# Redesigning a Two-Helix Interface on an Acyl-CoA Thioesterase

The target is an acyl-CoA thioesterase from Acuticoccus, and the binder is a minibinder of 87 residues.

Target sequence: MRDFTKSRIIEWGECDAAGIVYYPHYYMWMDNHFHAFGRSLGVDQRMLKEAYGLLGTPLVDTGCRFRAPATYGDELQVTLVLAAIGTSSLNLHYRFARGDTVTAEGRETRVFVRSEGEGIVTAPIPEDVRAAFTPYLAPVEA

Starting binder sequence: SKEKEILKFLEENAESEEEKKVLKEYKKLIKEDPEYALDILVEAYESAREQGKSEEEIFEYLMDILKINVKILKKARKAKKRKKKKQ

A model of the two together, with the target as the first chain:
């Protein structure tokens, strides 16, 4: 099983007046990390549109559990795994850590969509795209 | 560029005909459509380094990604050609 891990340094403007990360940035970091993940596999949003005619991968659910504070200058590792791969959906799990300390755990559920007439409908994950994601599927933990 | 350095690393370590073919096809596809070179090698390399992978493990990881990506890039190229023919 693989994960997608990158480090980032917390910037001054990402913190509130108390010097602690302002929580909406965790959601921005998950979104950025998801798109970096797609780029690392050659299945980013532009490629999904060009190769498969897909409109995007909107969120249908998201959340974070905050475990410890993080502050300006901390180096956070952001680790992504897939908790599940459905017919048209991805369930993503994110771990944010400063060294051995987990600062937050995040989750996203995204669906693949295409245009149909004037609307948007779910679309199956293309076979090659599923193949790119499959190594990142983590075992379910009890 | 960092991507060119990583590609050179892959070429220097490729041994099988399949590995060499994948690299040749990837280079051709991104040369013809540079907008599809989306930092794939840099993003994947940096993630593998963060995980503590050896150079041998990094090579295998990147080659697995490229084998799939070449297929996807070919589909994107075919779709682009069909759009041009309609113009």
């Amino acid at each position: 099983m693989r994960d997608f891990t990158k480090s980032r340094i917390i910037e001054w403007g990402e913190c509130d007046a108390a010097g602690i990360v302002y929580y909406p940035h965790y959601y921005m970091w998950m979104d950025n990390h998801f798109h970096a993940f797609g780029r690392s596999l050659g299945v980013d949003q532009r490629m999904l549109k060009e190769a498969y005619g897909l409109l995007g991968t909107p969120l249908v659910d998201t959340g974070c559990r905050f475990r410890a504070p993080a502050t300006y200058g901390d180096e956070l590792q952001v680790t992504l795994v897939l908790a599940a791969i459905g017919t048209s959906s991805l369930n993503l799990h994110y771990r944010f850590a400063r060294g051995d300390t987990v600062t937050a755990e995040g989750r996203e559920t995204r669906v693949f969509v295409r245009s149909e007439g004037e609307g948007i409908v779910t679309a199956p994950i293309p076979e090659d795209v599923r193949a790119a994601f499959t190594p990142y599927l983590a075992p379910v933990e009890a | 560029s960092k991507e060119k350095e990583i590609l050179k690393f892959l070429e220097e370590n490729a041994e099988s005909e399949e590995e060499k073919k994948v690299l040749k096809e990837y280079k051709k596809l991104i040369k013809e459509d540079p907008e599809y070179a989306l930092d794939i090698l840099v993003e994947a390399y940096e993630s593998a380094r963060e995980q503590g992978k050896s150079e041998e493990e990094i090579f295998e990881y990147l080659m697995d990604i490229l084998k799939i990506n070449v297929k996807i890039l070919k589909k994107a190229r075919k779709a682009k050609k069909r759009k041009k023919k309609k113009q």

The structures and the outcomes described here are all computational predictions; no binding was measured.

The site combined several kinds of surface. Target helices supplied Arg39, Ser40, Leu41, Met47, Glu50, Ala51, Tyr52, Asp128, Ala131, Ala132 and Tyr136. Strand residues Phe4 and Lys6 lay at the site too, as did the loop residues Met1, Arg2, Asp3, Gly42, Val43 and Asp44. The surface therefore offered greasy patches, exposed backbone and charges of both signs.

The starting binder was modelled as meeting this site with its third and fourth helices. On helix 3, binder Tyr36 lay against target Met47 and Glu50, Glu43 paired with Lys6 and Arg39, and Gln51 hydrogen-bonded to Asp3. On helix 4, Tyr61 and Asp64 met Arg2, Ile65 met Leu41, Ile68 met Ala131 and Ala132, Ile72 met Met47 and Asp128, and Lys75 paired with Asp128.

Each candidate below was made from the reference, meaning the best design so far, and was compared with it.

## Y61W

The first candidate replaced binder Tyr61, on helix 4, with tryptophan. The replacement is computed to be highly favorable, and it became the reference. Tyr61 had packed against target Arg2 and hydrogen-bonded to Tyr136. Trp61 kept both contacts and also packed against Tyr136. The larger aromatic surface probably accounts for some of the gain, although the salt bridges from Glu46 to Lys6 and from Lys75 to Asp128 were lost in the same model.

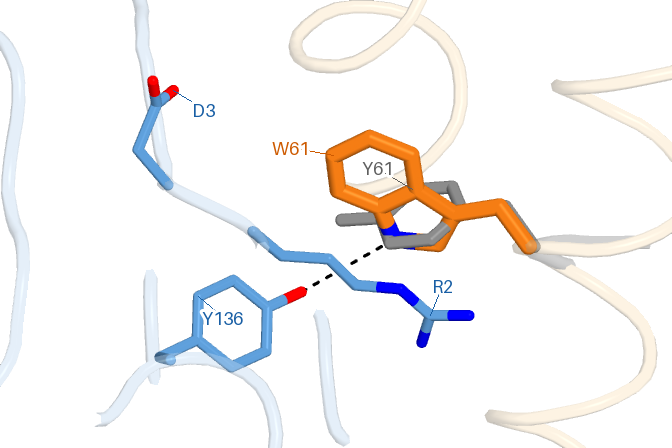
Y61W, with the old side chain in gray, the new one in orange, and target residues Arg2, Asp3 and Tyr136 in blue. Throughout, dashed lines are the polar contacts of just the one model drawn; the text follows the consensus of the predictions, so the two can differ.

## I65L

The next candidate replaced binder Ile65, on helix 4, with leucine. It is expected to hurt binding badly, so the reference stayed as it was. Both side chains packed against target Leu41, and both are greasy and equal in size. The contact at this position therefore does not explain the result. Elsewhere, binder Glu43 lost its salt bridge with Arg39, and binder Glu50 lost its contacts with Thr5 and Ser7; a subtle difference in shape may have mattered.

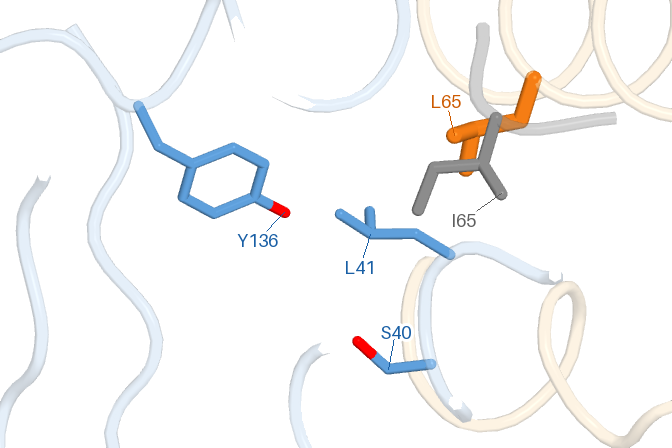
I65L, shown with target residues Ser40, Leu41 and Tyr136.

## N69Q

Here binder Asn69, on helix 4, became glutamine. The replacement is computed to be strongly unfavorable and was not kept. Asn69 had hydrogen-bonded to the target backbone at Leu41 and Gly42, whereas Gln69 only packed against Gly42. The two side chains carry the same amide group, but glutamine is longer, and the extra length may have cost the binder those hydrogen bonds in this setting.

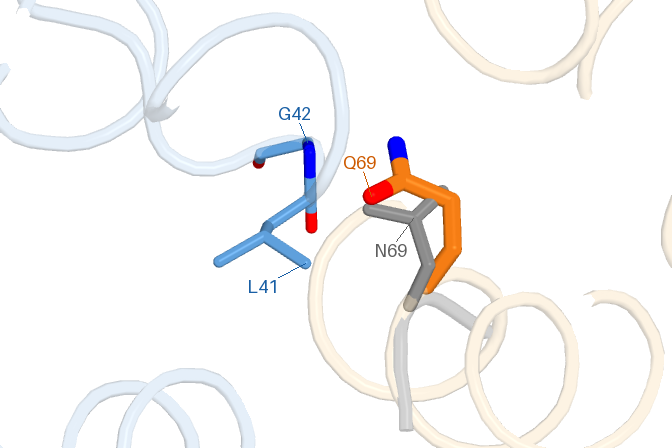
N69Q, shown with target residues Leu41 and Gly42.

## D64G

This candidate replaced binder Asp64, on helix 4, with glycine. It is expected to hurt binding severely, and the reference was unchanged. Asp64 had formed a salt bridge with target Arg2. Glycine has no side chain with which to answer that positive charge, which is the likeliest reason for the drop. The model of the variant was too uncertain to show what replaced the contact.

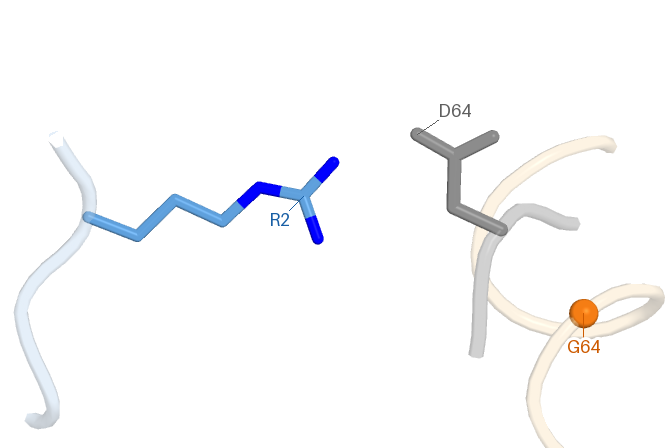
D64G, shown with target residue Arg2.

## Q51K

Binder Gln51, on helix 3, was replaced with lysine. The replacement is computed to be strongly unfavorable and was set aside. Gln51 had packed against target Asp3 and Thr5, and had hydrogen-bonded to both the side chain and the backbone of Asp3. Lysine's positive charge might seem suited to Asp3, but it lacks glutamine's amide, and that loss may have outweighed the attraction. The variant's own placement was not predicted reliably, so the explanation is tentative.

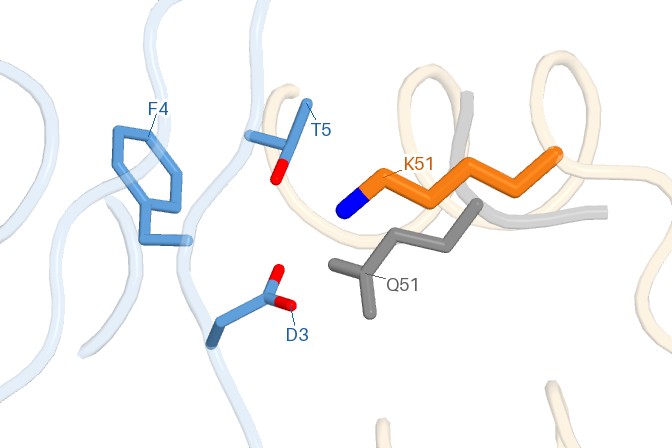
Q51K, with the variant laid onto the earlier design's pose, near target residues Asp3, Phe4 and Thr5.

## K71I

In this candidate, isoleucine replaced binder Lys71 on helix 4. It is expected to hurt binding badly, and the reference stood. Lys71 had packed against target Asp128, but Ile71 made only slight contact with it. An uncharged, greasy side chain offers little to an acidic residue. Lys75 did regain a salt bridge with Asp128, yet this did not make up for the change.

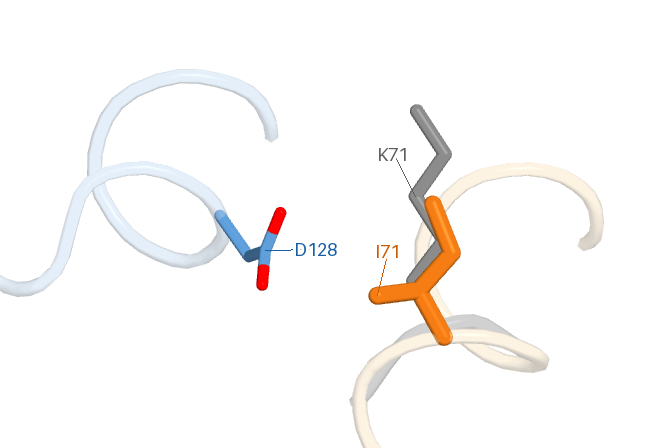
K71I, shown with target residue Asp128.

## A44N

Binder Ala44, on helix 3, was replaced with asparagine. The replacement is computed to be favorable, and the candidate became the new reference, now carrying both Trp61 and Asn44. Ala44 had made only a faint contact with target Ser40, while Asn44 hydrogen-bonded to the backbone there. The gain plausibly came from putting a polar group where alanine had none. It outweighed losses elsewhere, including Glu43's salt bridge with Arg39 and Ser47's contacts with Phe4 and Thr5.

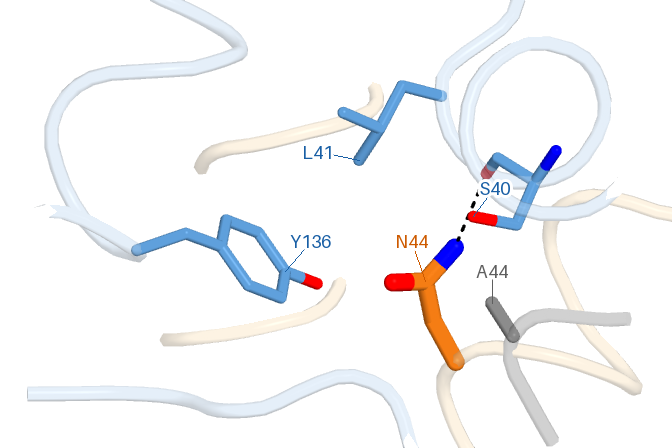
A44N, shown with target residues Ser40, Leu41 and Tyr136.

## W61E

This candidate returned to position 61 and replaced binder Trp61 with glutamate. It is expected to hurt binding severely, so Trp61 was retained. Trp61 had packed against target Arg2. Glu61 also touched Arg2 and added a salt bridge, a sensible pairing of charges. The poor result suggests that a salt bridge here could not stand in for the broad aromatic surface, particularly as binder Asp64 already paired with Arg2.

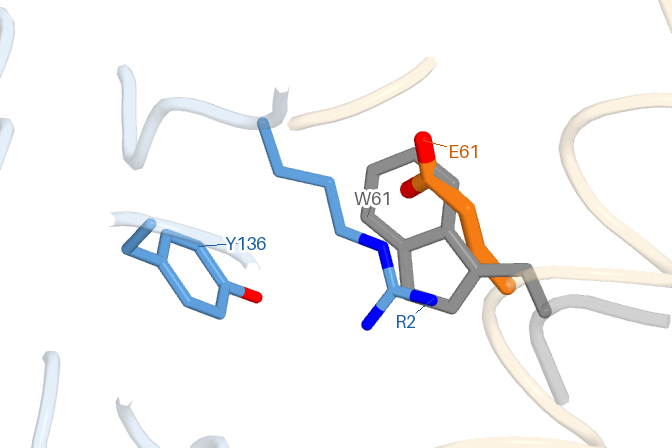
W61E, shown with target residues Arg2 and Tyr136.

## E43Q

Binder Glu43, on helix 3, was replaced with glutamine. The replacement is computed to be neutral, leaving the design about where it was, and the reference was kept. Glu43 had formed a salt bridge with target Lys6. Gln43, which has no charge, gave that up and packed against Ser40 instead. The new contact, together with a hydrogen bond from binder Tyr36 to the Gly42 backbone, may have offset the lost charge pairing.

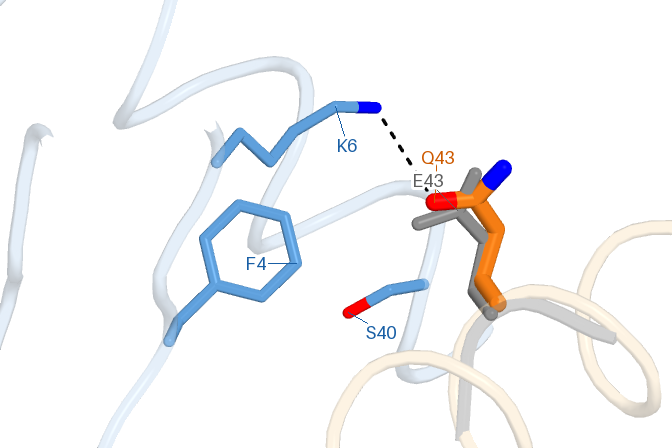
E43Q, shown with target residues Phe4, Lys6 and Ser40.

## N69Q, with Asn44 in place

The Asn69 to glutamine replacement was made again, this time in a reference that carried Asn44. Now it is computed to be favorable, and Gln69 was carried forward. In this reference Asn69 had made only weak contact with target Leu41 and Gly42. Gln69 hydrogen-bonded to the backbone of Leu41 and packed against Gly42. The longer amide seems to have suited the altered interface, so the value of this replacement depended on its surroundings.

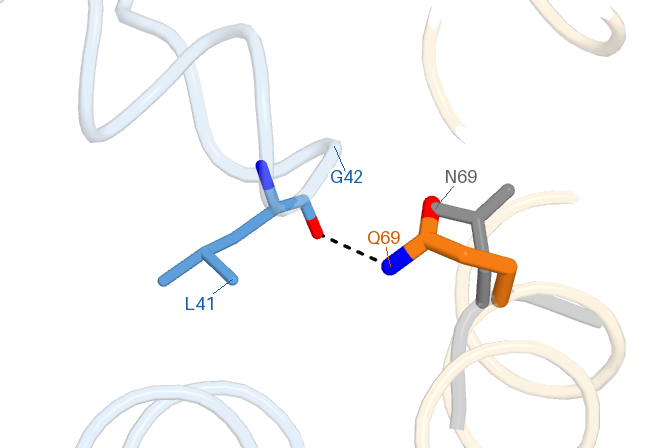
N69Q in the design carrying Asn44, shown with target residues Leu41 and Gly42.

## K71E

At position 71, glutamate now replaced binder Lys71. The candidate is expected to hurt binding, though less drastically than many others, and lysine stayed. Lys71 had packed against target Asp128, and Glu71 barely reached it. Two negative charges repel, which probably explains the lost contact. Binder Tyr36 and Ile65 also lost their packing against Met47 and Leu41.

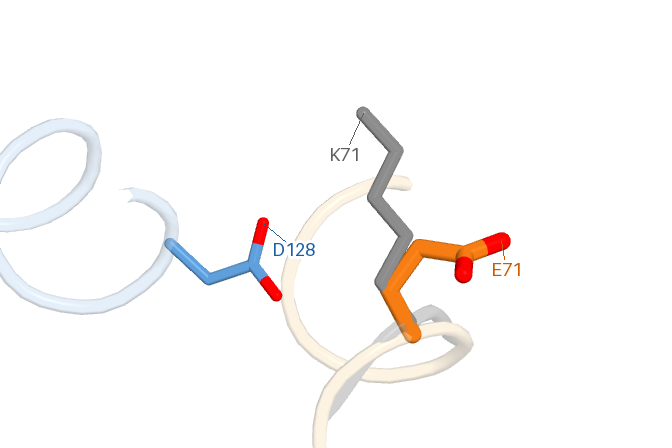
K71E, shown with target residue Asp128.

## I72R

Binder Ile72, on helix 4, was replaced with arginine. The replacement is computed to be strongly unfavorable and was rejected. Ile72 had packed against target Met47, Tyr52 and Asp128. Arg72 gained hydrogen bonds to Tyr52 and the Gly42 backbone, and packed against Val43, but lost the contacts with Met47 and Asp128. A large charged side chain was probably a poor substitute for a greasy one beside Met47.

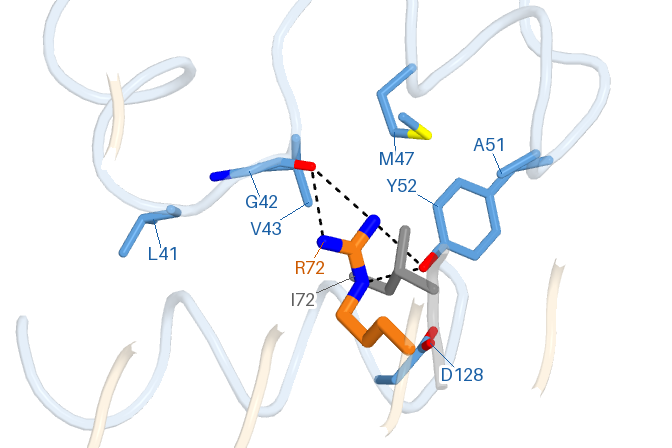
I72R, shown with target residues Leu41, Gly42, Val43, Met47, Ala51, Tyr52 and Asp128.

## Q51I

Isoleucine was placed at position 51 in exchange for binder Gln51. It is expected to hurt binding badly, and the reference kept its glutamine. Gln51 had packed against target Asp3 and hydrogen-bonded to its side chain and backbone. Ile51 held no lasting contact with the target. A greasy side chain cannot form those hydrogen bonds, which fits the result.

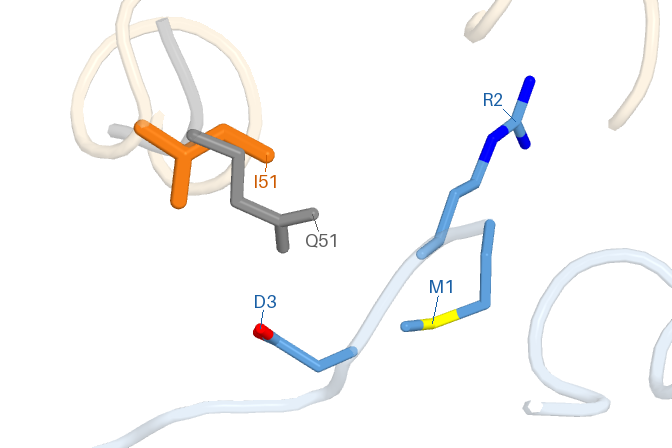
Q51I, shown with target residues Met1, Arg2 and Asp3.

## Q69L

Binder Gln69 was replaced with leucine. The replacement is computed to be strongly unfavorable, and Gln69 remained. Gln69 had hydrogen-bonded to the backbone of target Leu41 and packed against Gly42, but Leu69 made only marginal contact with either. Leucine is of similar size but has no polar group, so the missing hydrogen bond is a reasonable explanation.

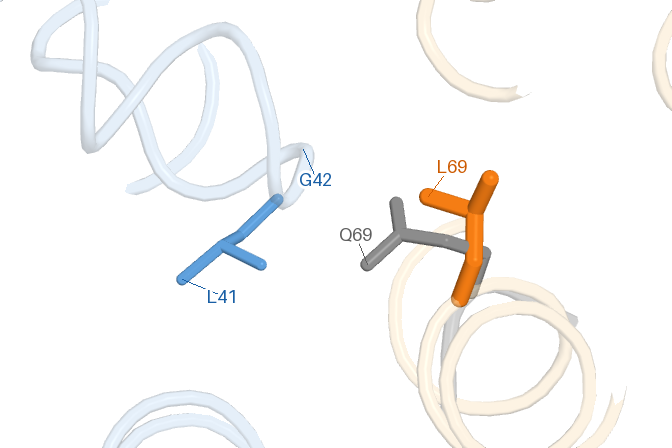
Q69L, shown with target residues Leu41 and Gly42.

## K75G

Glycine replaced binder Lys75 on helix 4. The candidate is expected to hurt binding severely, and the reference did not change. Lys75 had packed against target Tyr52 and formed a salt bridge with Asp128. Gly75 kept no stable contact with the target. Losing both the long side chain and its positive charge probably explains the fall.

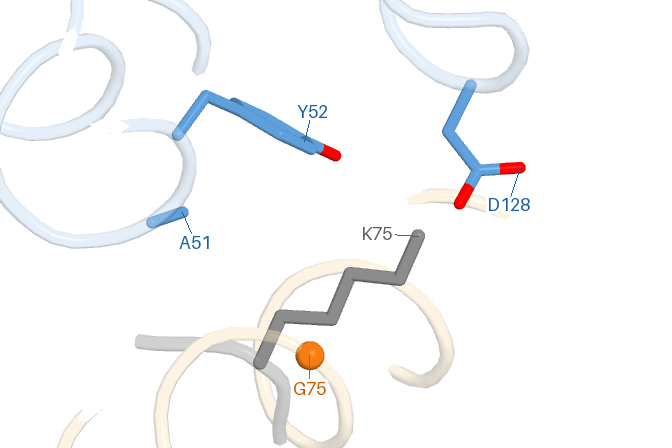
K75G, shown with target residues Ala51, Tyr52 and Asp128.

## Y36D

The last candidate replaced binder Tyr36, on helix 3, with aspartate. The replacement is computed to be unfavorable, and Tyr36 stayed. Tyr36 had packed against target Met47 and hydrogen-bonded to the Gly42 backbone, while Asp36 held no steady contact. A small, charged side chain is a poor match for Met47. Contacts made by Ile65, Gln69 and Lys75 were lost as well.

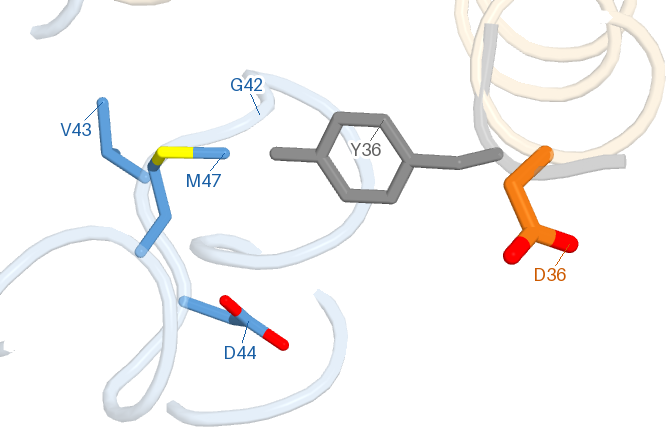
Y36D, shown with target residues Gly42, Val43, Asp44 and Met47.

## The final design

The best design overall carried Y61W, A44N and N69Q, and is predicted to be far better than the starting binder.

Final binder sequence: SKEKEILKFLEENAESEEEKKVLKEYKKLIKEDPEYALDILVENYESAREQGKSEEEIFEWLMDILKIQVKILKKARKAKKRKKKKQ

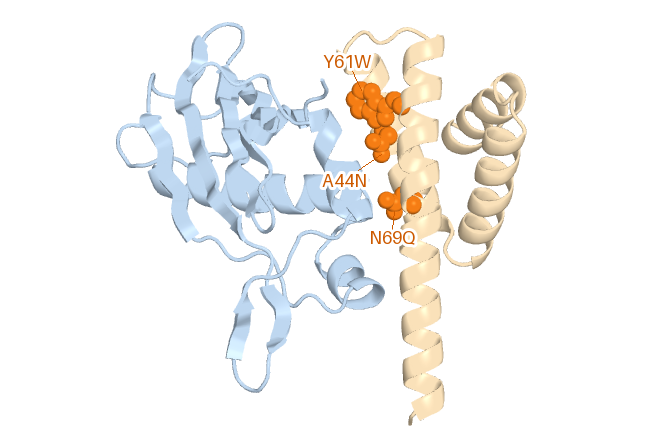
The whole final complex, with the target in pale blue, the binder in pale orange, and the side chains that differ from the start as orange spheres.

## What this target wants from a binder

The predictions favor a large aromatic residue at binder position 61, against target Arg2. Tryptophan was preferred to tyrosine, and glutamate fared badly despite its salt bridge. They also favor keeping an acidic residue at 64 to pair with Arg2, although only glycine was tried in its place.

At position 51, glutamine's amide suited Asp3 better than either lysine or isoleucine. Near Ser40, Leu41 and Gly42, polar side chains that reach the target backbone were favored: asparagine at 44 and, once that was present, glutamine at 69. Glutamine had looked poor at 69 before then, so the two positions are best considered together.

Around Met47, the predictions favor tyrosine at 36 and isoleucine at 72, and count against the charged replacements tried there. Isoleucine at 65 was strongly preferred to leucine, for reasons the contacts do not settle. Lysines at 71 and 75 suited acidic Asp128, and removing the positive charge at either position was unfavorable. Position 43 was more tolerant, since glutamine did about as well as glutamate.

The broader lesson is to match greasy surface with greasy or aromatic side chains, charge with opposite charge, and exposed backbone with polar groups of suitable length. A new salt bridge or hydrogen bond should not be assumed to repay the loss of a well-matched contact.